Q: The target is the bacterial UPF0102 protein KDB15_02725: MSVDPARSIRPVPRERPDSGGAHLALGRHGEDLAAAWYLERGYELIARNWRCPAGELDLVLRTGSTVVFCEVKTRTSERFGSPFEAVDRRRQGRLRSAALEFLRCETAGARSLRFDVAGVIGSAVEVRQDAF

The starting antibody Fv, numbered sequentially along each chain, is: VH: QVQLVQSGAEVKKPGASVKVSCKASGYTFNNFSINWVRQAPGQGLEWMGWILPDTGSTDYAQKVQGRVTMTADTSTSTAYMDLRSLRSDDTAVYYCARLLDLYSDTKEAVWGQGTTVTVSS VL: DIVMTQTPLSLSVTPGQPASISCKSSQSVVDKFGKTLLYWYLQKPGQPPQLLIYEVSKRYSGVPDRFSGSGSGTDFTLKISRVEAEDVGIYYCMQESQIKSTFGQGTKVEIK

Structure prediction before any mutation:
């Protein structure tokens, strides 16, 4: 589990350093760490926790003409299963439907799509690119 | 293994249309654009456009804009290139290709075998 | 559109000798993430094009190390350290930095 102070759309005070925001929710910590992993590698973060009737997208990023949809899976330890256990076919379908809806709301320009899984255990981040 | 297999040769008259197919196998068809590239006899490679199958999004080279339509059928993993109002200078070998994606873990580049289209009166 | 200009357009080489092909782009082919989207292809007689080099200098899987790419900015070079009979064909540079792809005119390499 990560304890890194990270920003998100959750009520963690991004501009309130003296608030009770020294700790972040486990899921928001995992998403912040995953987002940072991409940002350090030159990706542009274009959406986060984006929702539509078809589903929810944890992170949406861009690199070149590729749009990346990253599912973030956070665990407190490996004892609760691998964060990289296969995303089942139904979940994959919902993620693709949400991704398609996102792309309809954005300007066209993607030449390829990439679906990643970011596994976060504690403060450790591992990303499996092209997961499906 | 990643493959792109194209439809057979076509002979057409000026003013007609041609539709070339490109069936993909061995990878997630929806995720990667299919590019179309042609080569007139004795000439170089000329990029025509691409389609991203999952979204239907396309971009076309200016020279063929207005005469070309690229489509994809994700249920059969097949891309199509329809070129209308054919002229004799459209005589070429037409290739479909999955170009290398630098941001993918799998560095795969593959070309179809080519489809000869001959436009003559 | 970005224009890719190759020189020479034709090259006759004695087997075992080096060959060098230049490719110049009309503008930068670096994307906003700092990658240079410059590629080299070989089209052997009667075959589709095959990828040799990507990202200026990286050899595609299975490509012999006698092929090397270099360059920066708008000036790029493909070198073959020792040309073999199987290297005969037409070499193309290609860029894709702005969604659209553009090929050079091609350089025909022959054995004399």
């Amino acid at each position: 589990m990560s304890v890194d102070p990270a920003r998100s759309i959750r009520p963690v005070p991004r501009e309130r350093p003296d608030s009770g925001g020294a700790h972040l929710a486990l899921g928001r910590h995992g998403e912040d760490l995953a987002a940072a992993w991409y940002l350090e590698r030159g990706y542009e973060l274009i959406a986060r926790n984006w929702r539509c009737p078809a589903g929810e997208l944890d992170l949406v990023l861009r690199t070149g003409s590729t749009v990346v949809f990253c599912e973030v899976k956070t665990r407190t330890s490996e004892r609760f299963g691998s964060p990289f256990e296969a995303v089942d076919r139904r979940r994959q379908g919902r993620l693709r439907s949400a991704a398609l809806e996102f792309l309809r709301c954005e300007t066209a320009g993607a030449r390829s799509l990439r679906f990643d899984v970011a596994g976060v255990i504690g403060s450790a981040v591992e990303v499996r690119q092209d997961a499906f | 293994q990643v493959q792109l297999v194209q439809s057979g040769a076509e002979v057409k008259k000026p003013g007609a249309s041609v539709k070339v197919s490109c069936k993909a196998s061995g990878y997630t068809f929806n995720n990667f654009s299919i590019n179309w590239v042609r080569q007139a006899p004795g000439q170089g490679l000329e990029w025509m456009g691409w389609i991203l199958p999952d979204t239907g999004s396309t971009d076309y080279a200016q020279k063929v804009q207005g005469r070309v339509t690229m489509t994809a059928d994700t249920s059969t993993s097949t891309a199509y290139m329809d070129l209308r109002s054919l002229r004799s200078d459209d005589t070429a070998v037409y290739y479909c290709a999955r170009l290398l994606d630098l941001y993918s873990d799998t560095k795969e580049a593959v070309w179809g075998q080519g489809t000869t289209v001959t436009v003559s009166s | 559109d970005i224009v890719m200009t190759q020189t020479p357009l034709s090259l006759s080489v004695t087997p075992g000798q080096p060959a060098s092909i230049s490719c110049k782009s009309s503008q930068s082919v670096v994307d906003k993430f700092g990658k240079t989207l410059l590629y080299w292809y070989l089209q052997k007689p009667g075959q589709p094009p095959q990828l040799l080099i990507y990202e200026v200098s990286k050899r595609y899987s299975g490509v012999p190390d006698r092929f090397s790419g270099s360059g920066s900015g708008t000036d790029f070079t493909l070198k073959i350290s020792r040309v073999e009979a199987e290297d005969v064909g037409i070499y193309y540079c290609m860029q894709e930095s702005q969604i659209k792809s553009t090929f050079g005119q091609g350089t025909k390499v022959e054995i004399k």

A: All structures and binding effects here are computed predictions, not experimental measurements.

Q: With H: and L: marking the antibody's heavy and light chains, and target residues unprefixed, what does L:Phe33Ala do? The ring rests against Gly42, Arg62, Thr63 and Gly64.

A: Computed binding goes up, making this variant the baseline. Alanine keeps only the Thr63 contact, and L:Ser101 gains a hydrogen bond to Arg111. The ring may have been crowding this edge of the site.

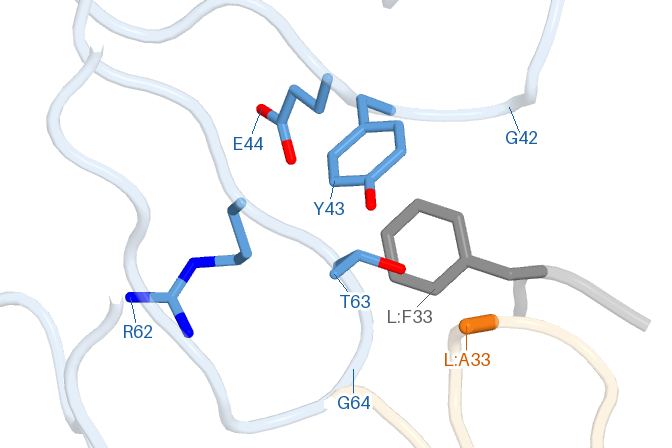
L:Phe33Ala near Gly42, Arg62, Thr63 and Gly64, with the old side chain gray, the new one orange and target residues blue. These views use one predicted model apiece and draw its polar contacts as dashes; only those that persist from model to model count as bonds in the text.

Q: And H:Tyr103Arg? The tyrosine lies against Thr63 and Gly64, with a backbone hydrogen bond to Arg114.

A: Computed binding goes down sharply, and no reliable pose emerges. A flexible, charged side chain probably replaces the ring poorly, especially near Arg114.

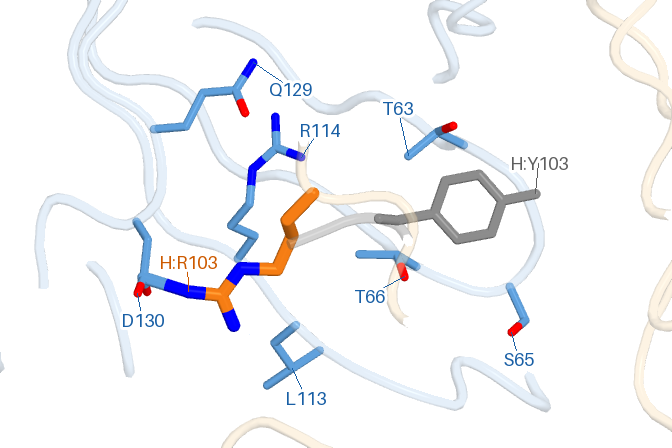
H:Tyr103Arg with Thr63, Thr66 and Arg114.

Q: What about H:Tyr103Phe, at the same spot?

A: On this baseline, computed binding goes far down. Only a hydroxyl is removed, and without a dependable pose the loss is unexplained.

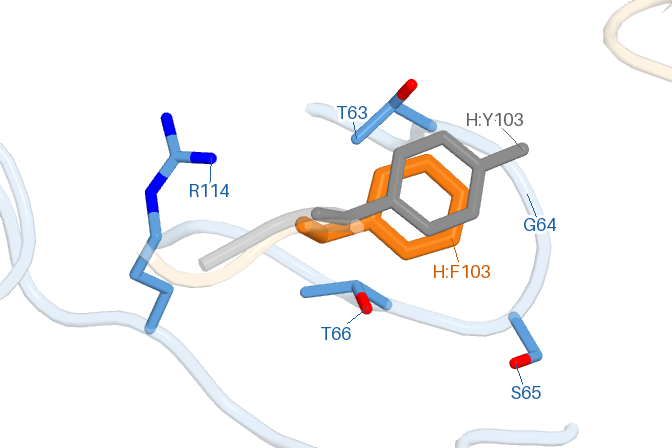
H:Tyr103Phe laid onto the earlier pose, beside Thr63, Gly64 and Arg114.

Q: How do H:Asn31Leu and H:Phe32Lys fare together? The asparagine hydrogen-bonds to Arg96 and the backbones of Leu113 and Phe132; the phenylalanine grazes Arg111, Ser112 and Asp130.

A: They send computed binding steeply down and leave the pose uncertain. Lost hydrogen bonds or a positive charge near Arg111 could be responsible.

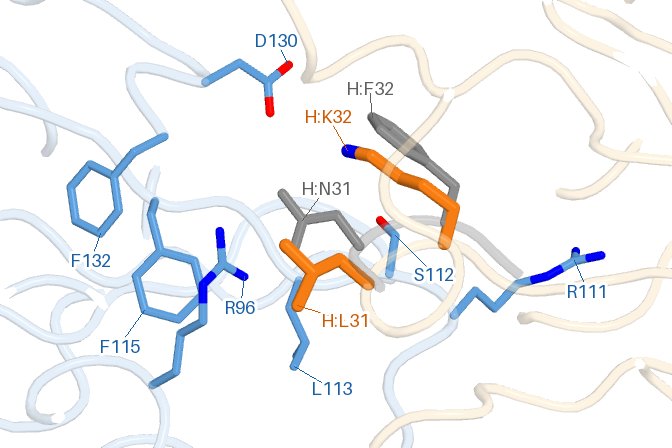
H:Asn31Leu and H:Phe32Lys among Arg96, Arg111, Leu113 and Phe132.

Q: What of H:Asn30Glu with H:Thr55Leu? The asparagine brushes Arg96, and the threonine touches Leu100.

A: Computed binding goes down. Glutamate forms no salt bridge with Arg96, and leucine meets Leu103 instead of Leu100. That shift may fit the helix less well, though either mutation could be at fault.

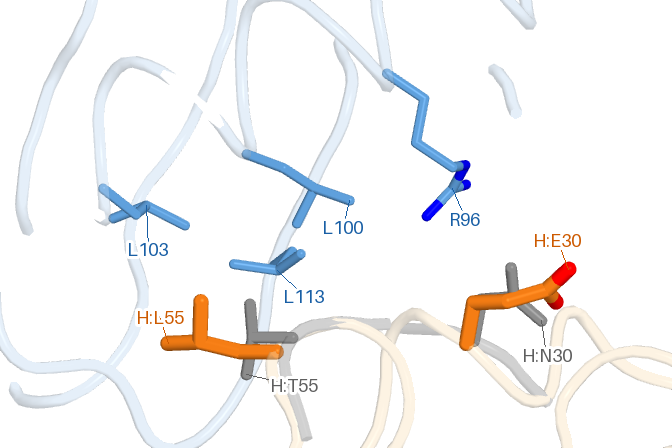
H:Asn30Glu and H:Thr55Leu near Arg96, Leu100 and Leu103.

Q: H:Leu52 lies along Ala110, Arg111, Ser112 and Leu113. What does H:Leu52Thr do?

A: Computed binding goes down a long way, with no trustworthy pose. The shorter, more polar threonine probably cannot cover this stretch.

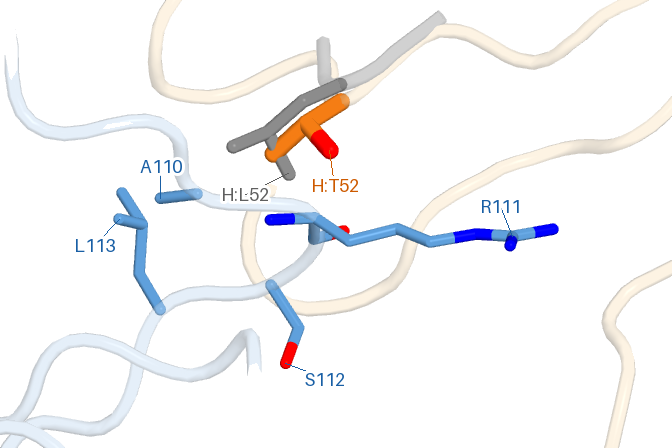
H:Leu52Thr laid onto the earlier pose, along Ala110 to Leu113.

Q: And H:Asp105Pro? This CDR-H3 aspartate touches Gln129 and makes a backbone hydrogen bond to Asp130, whose negative charge sits near its own.

A: Computed binding goes up, and the mutation joins the baseline. Proline rests against Gln129 and Asp130. Removing the repulsion likely outweighs losing the hydrogen bond.

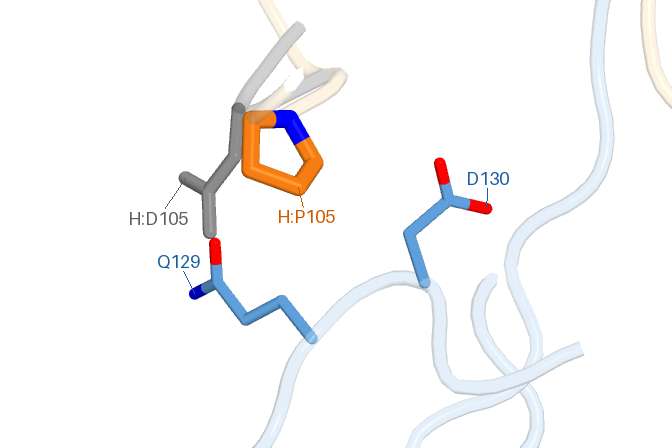
H:Asp105Pro beside Gln129 and Asp130.

Q: H:Asp54 forms a salt bridge with Arg96 and touches Leu113. What happens with H:Asp54Phe?

A: This takes computed binding up and is carried forward. The ring contacts Leu113 and the helix residues Arg96, Ala99, Leu100 and Leu103. Covering this largely hydrophobic patch seems worth losing the salt bridge, the H:Asn31 bonds to Arg96 and Phe132, and the H:Leu52 contact with Ser112.

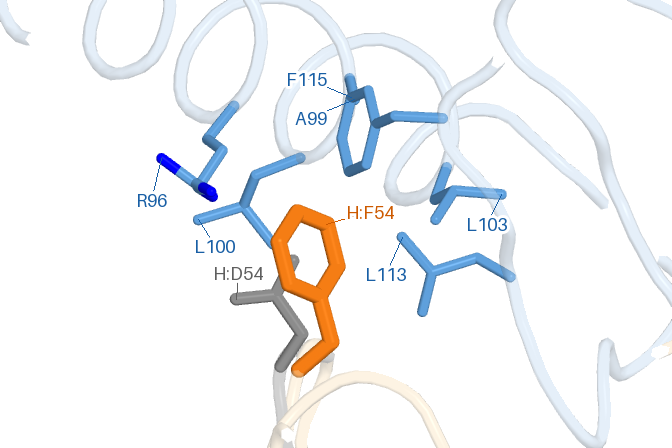
H:Asp54Phe with Arg96, Ala99, Leu100, Leu103 and Leu113.

Q: What about H:Leu99Glu, where the leucine only skims Arg111?

A: Computed binding holds about level, so the baseline stays. Glutamate makes a salt bridge with Arg111 and H:Phe32 meets Ser112, but H:Leu52 loses Ala110 and H:Tyr103 loses Gly64. These changes may cancel.

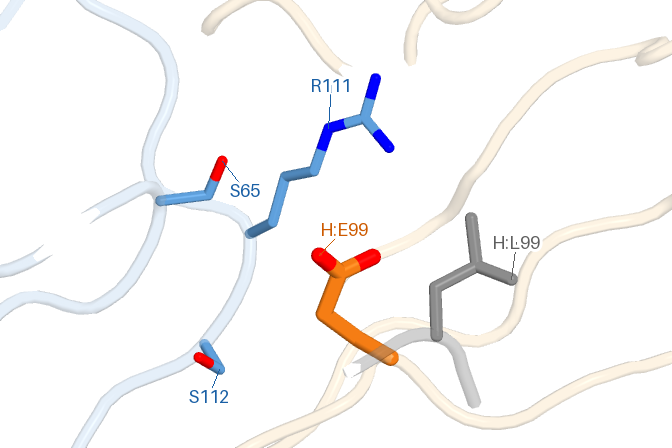
H:Leu99Glu near Arg111 and Ser112, with the old binder laid onto the new pose.

Q: And H:Ser33Ile with L:Ile99Tyr? Both original residues hydrogen-bond to Arg111 through their backbones, the serine also through its side chain.

A: There is little change in computed binding, and neither is kept. H:Ile33 retains its backbone bond and leans on Arg111, while L:Tyr99 touches Ser65 and Arg111. Added packing may be offset by lost hydrogen bonds, including H:Asn35 to Arg111 and H:Tyr103 to Arg114.

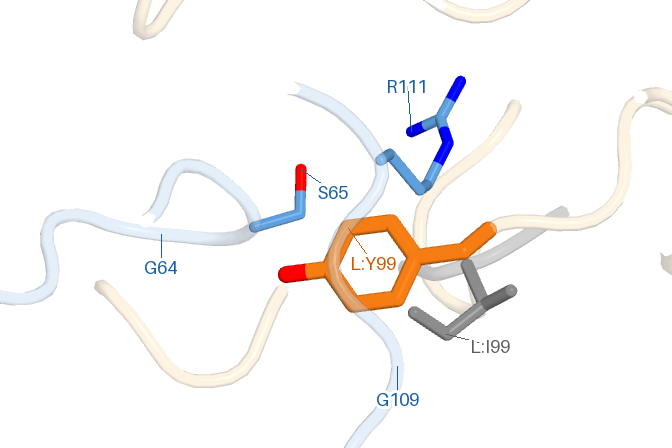
L:Ile99Tyr beside Ser65 and Arg111.

Q: How about H:Thr28Asn with H:Phe54Leu? The threonine has no steady contact; the ring spans the helix and Leu113.

A: Computed binding goes down, although H:Asn28 and H:Asn31 gain hydrogen bonds to the Phe132 backbone. Leucine reaches only Leu100 and Leu113, so thinner coverage of the helix is a plausible cause.

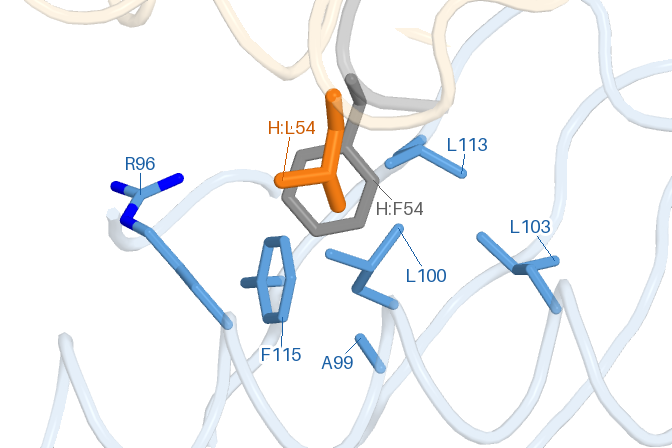
H:Phe54Leu with Arg96, Leu100, Leu103 and Leu113.

Q: H:Asn31 now sits against Leu113 and pairs with its backbone. What does H:Asn31Ile do?

A: It brings computed binding down. Isoleucine keeps both interactions, so the contacts do not explain why.

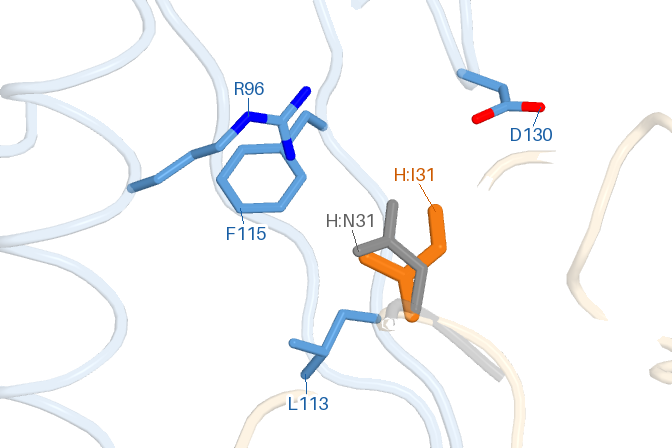
H:Asn31Ile near Arg96, Leu113 and Phe115.

Q: And H:Leu52Asp, where the leucine touches Ala110, Arg111 and Leu113?

A: Computed binding goes down heavily, and the pose is unresolved. As with threonine, this suggests a need for hydrophobic bulk, even with an arginine nearby.

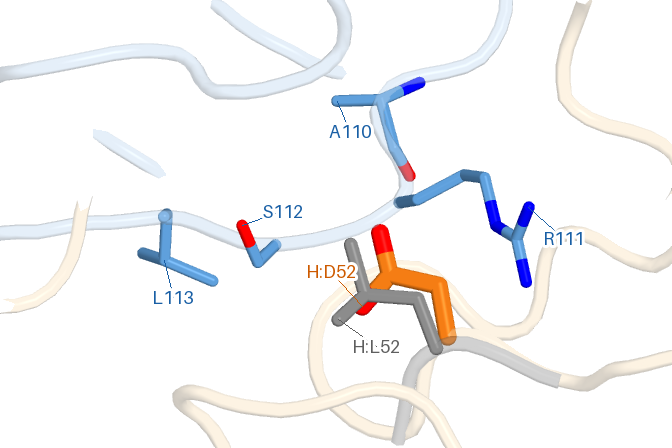
H:Leu52Asp laid onto the earlier pose, beside Ala110, Arg111 and Leu113.

Q: What if H:Tyr103Phe comes with L:Ile99Ser? The tyrosine contacts Thr63, Gly64 and Thr66 and has a backbone bond to Arg114; the isoleucine has one to Arg111.

A: Computed binding is roughly unchanged, and the baseline stands. Both backbone bonds survive, and the ring still meets Thr63 and Thr66. The hydroxyl thus looks dispensable here; the earlier loss may reflect a different baseline or the absence of L:Ser99.

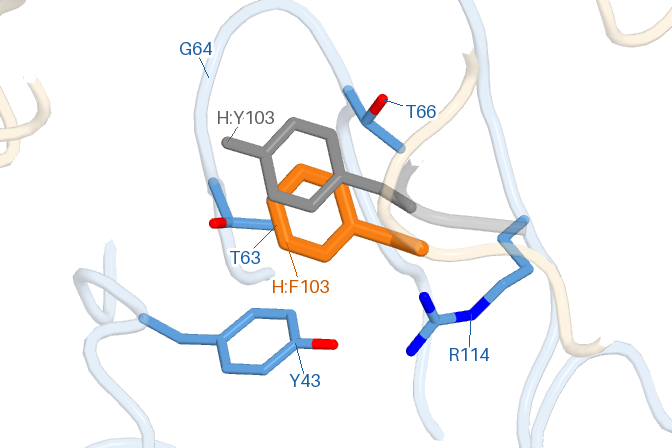
H:Tyr103Phe with Thr63, Gly64, Thr66 and Arg114.

Q: And the same L:Ile99Ser with L:Glu96Asp? The glutamate forms a salt bridge with Arg111.

A: Computed binding goes up, and both enter the baseline. Aspartate keeps the bridge and adds a backbone hydrogen bond to Arg111, while L:Ser99 hardly reaches that residue and H:Asn35 loses its bond to it. The shorter acid may seat the arginine better, but neither mutation is tested alone.

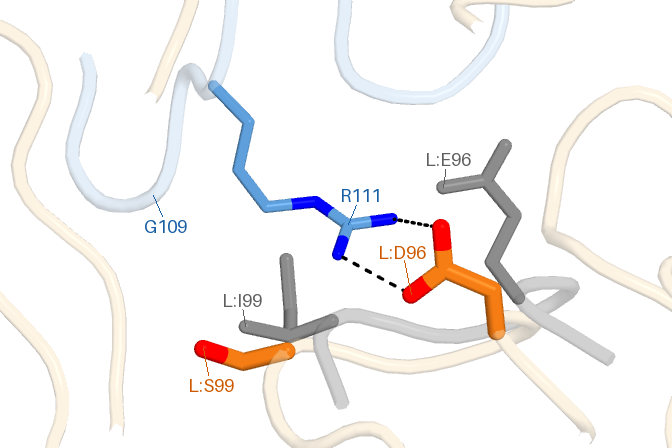
L:Glu96Asp and L:Ile99Ser near Gly109 and Arg111.

Q: What about H:Phe32Trp with L:Asp31Leu? The phenylalanine brushes Arg111 and Ser112, and the aspartate grazes Gly64.

A: With this pair, computed binding goes down. Tryptophan settles against Ser112 and leucine against Gly64, while H:Tyr103 trades its Gly64 contact for a hydrogen bond to Thr63. The contacts offer no clear reason for the drop.

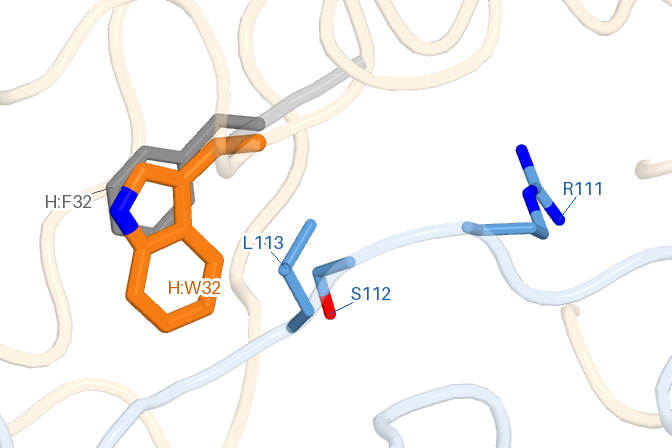
H:Phe32Trp beside Arg111, Ser112 and Leu113.

Q: Which variant ranks highest overall?

A: The one carrying H:Asp54Phe, H:Asp105Pro, L:Phe33Ala, L:Glu96Asp and L:Ile99Ser. Its computed binding is far above the start's, and its interface is confidently predicted. Its sequence is: VH: QVQLVQSGAEVKKPGASVKVSCKASGYTFNNFSINWVRQAPGQGLEWMGWILPFTGSTDYAQKVQGRVTMTADTSTSTAYMDLRSLRSDDTAVYYCARLLDLYSPTKEAVWGQGTTVTVSS VL: DIVMTQTPLSLSVTPGQPASISCKSSQSVVDKAGKTLLYWYLQKPGQPPQLLIYEVSKRYSGVPDRFSGSGSGTDFTLKISRVEAEDVGIYYCMQDSQSKSTFGQGTKVEIK

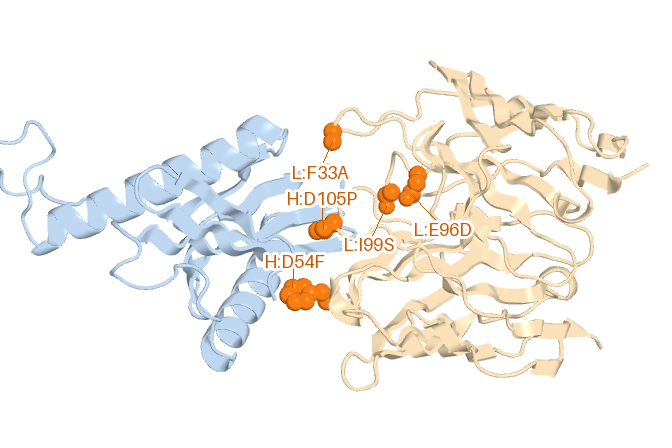
The whole final complex, with the target pale blue, the binder pale orange and side chains that differ from the start as orange spheres.

Q: What does this target want from a binder?

A: The predictions favor a grip on the stretch from Arg111 to Arg114. Backbone hydrogen bonds come from H:Ser33, H:Asn31 and H:Tyr103, while H:Asp101 bonds to Ser112 and Thr66. Arg111 is held by the H:Trp50 ring, hydrophobic H:Leu52 and an acid, best as L:Asp96 paired with L:Ser99.

They also favor an aromatic H:Phe54 against the helix, with H:Thr55 alongside, a ring like H:Tyr103 on Thr63, uncharged H:Pro105 beside Asp130, and small L:Ala33 at the edge.

They argue against short polar replacements for H:Leu52, arginine for H:Tyr103, aliphatic replacements for H:Asn31, and negative charge near Asp130. Extra contacts or a new salt bridge do not by themselves guarantee stronger predicted binding.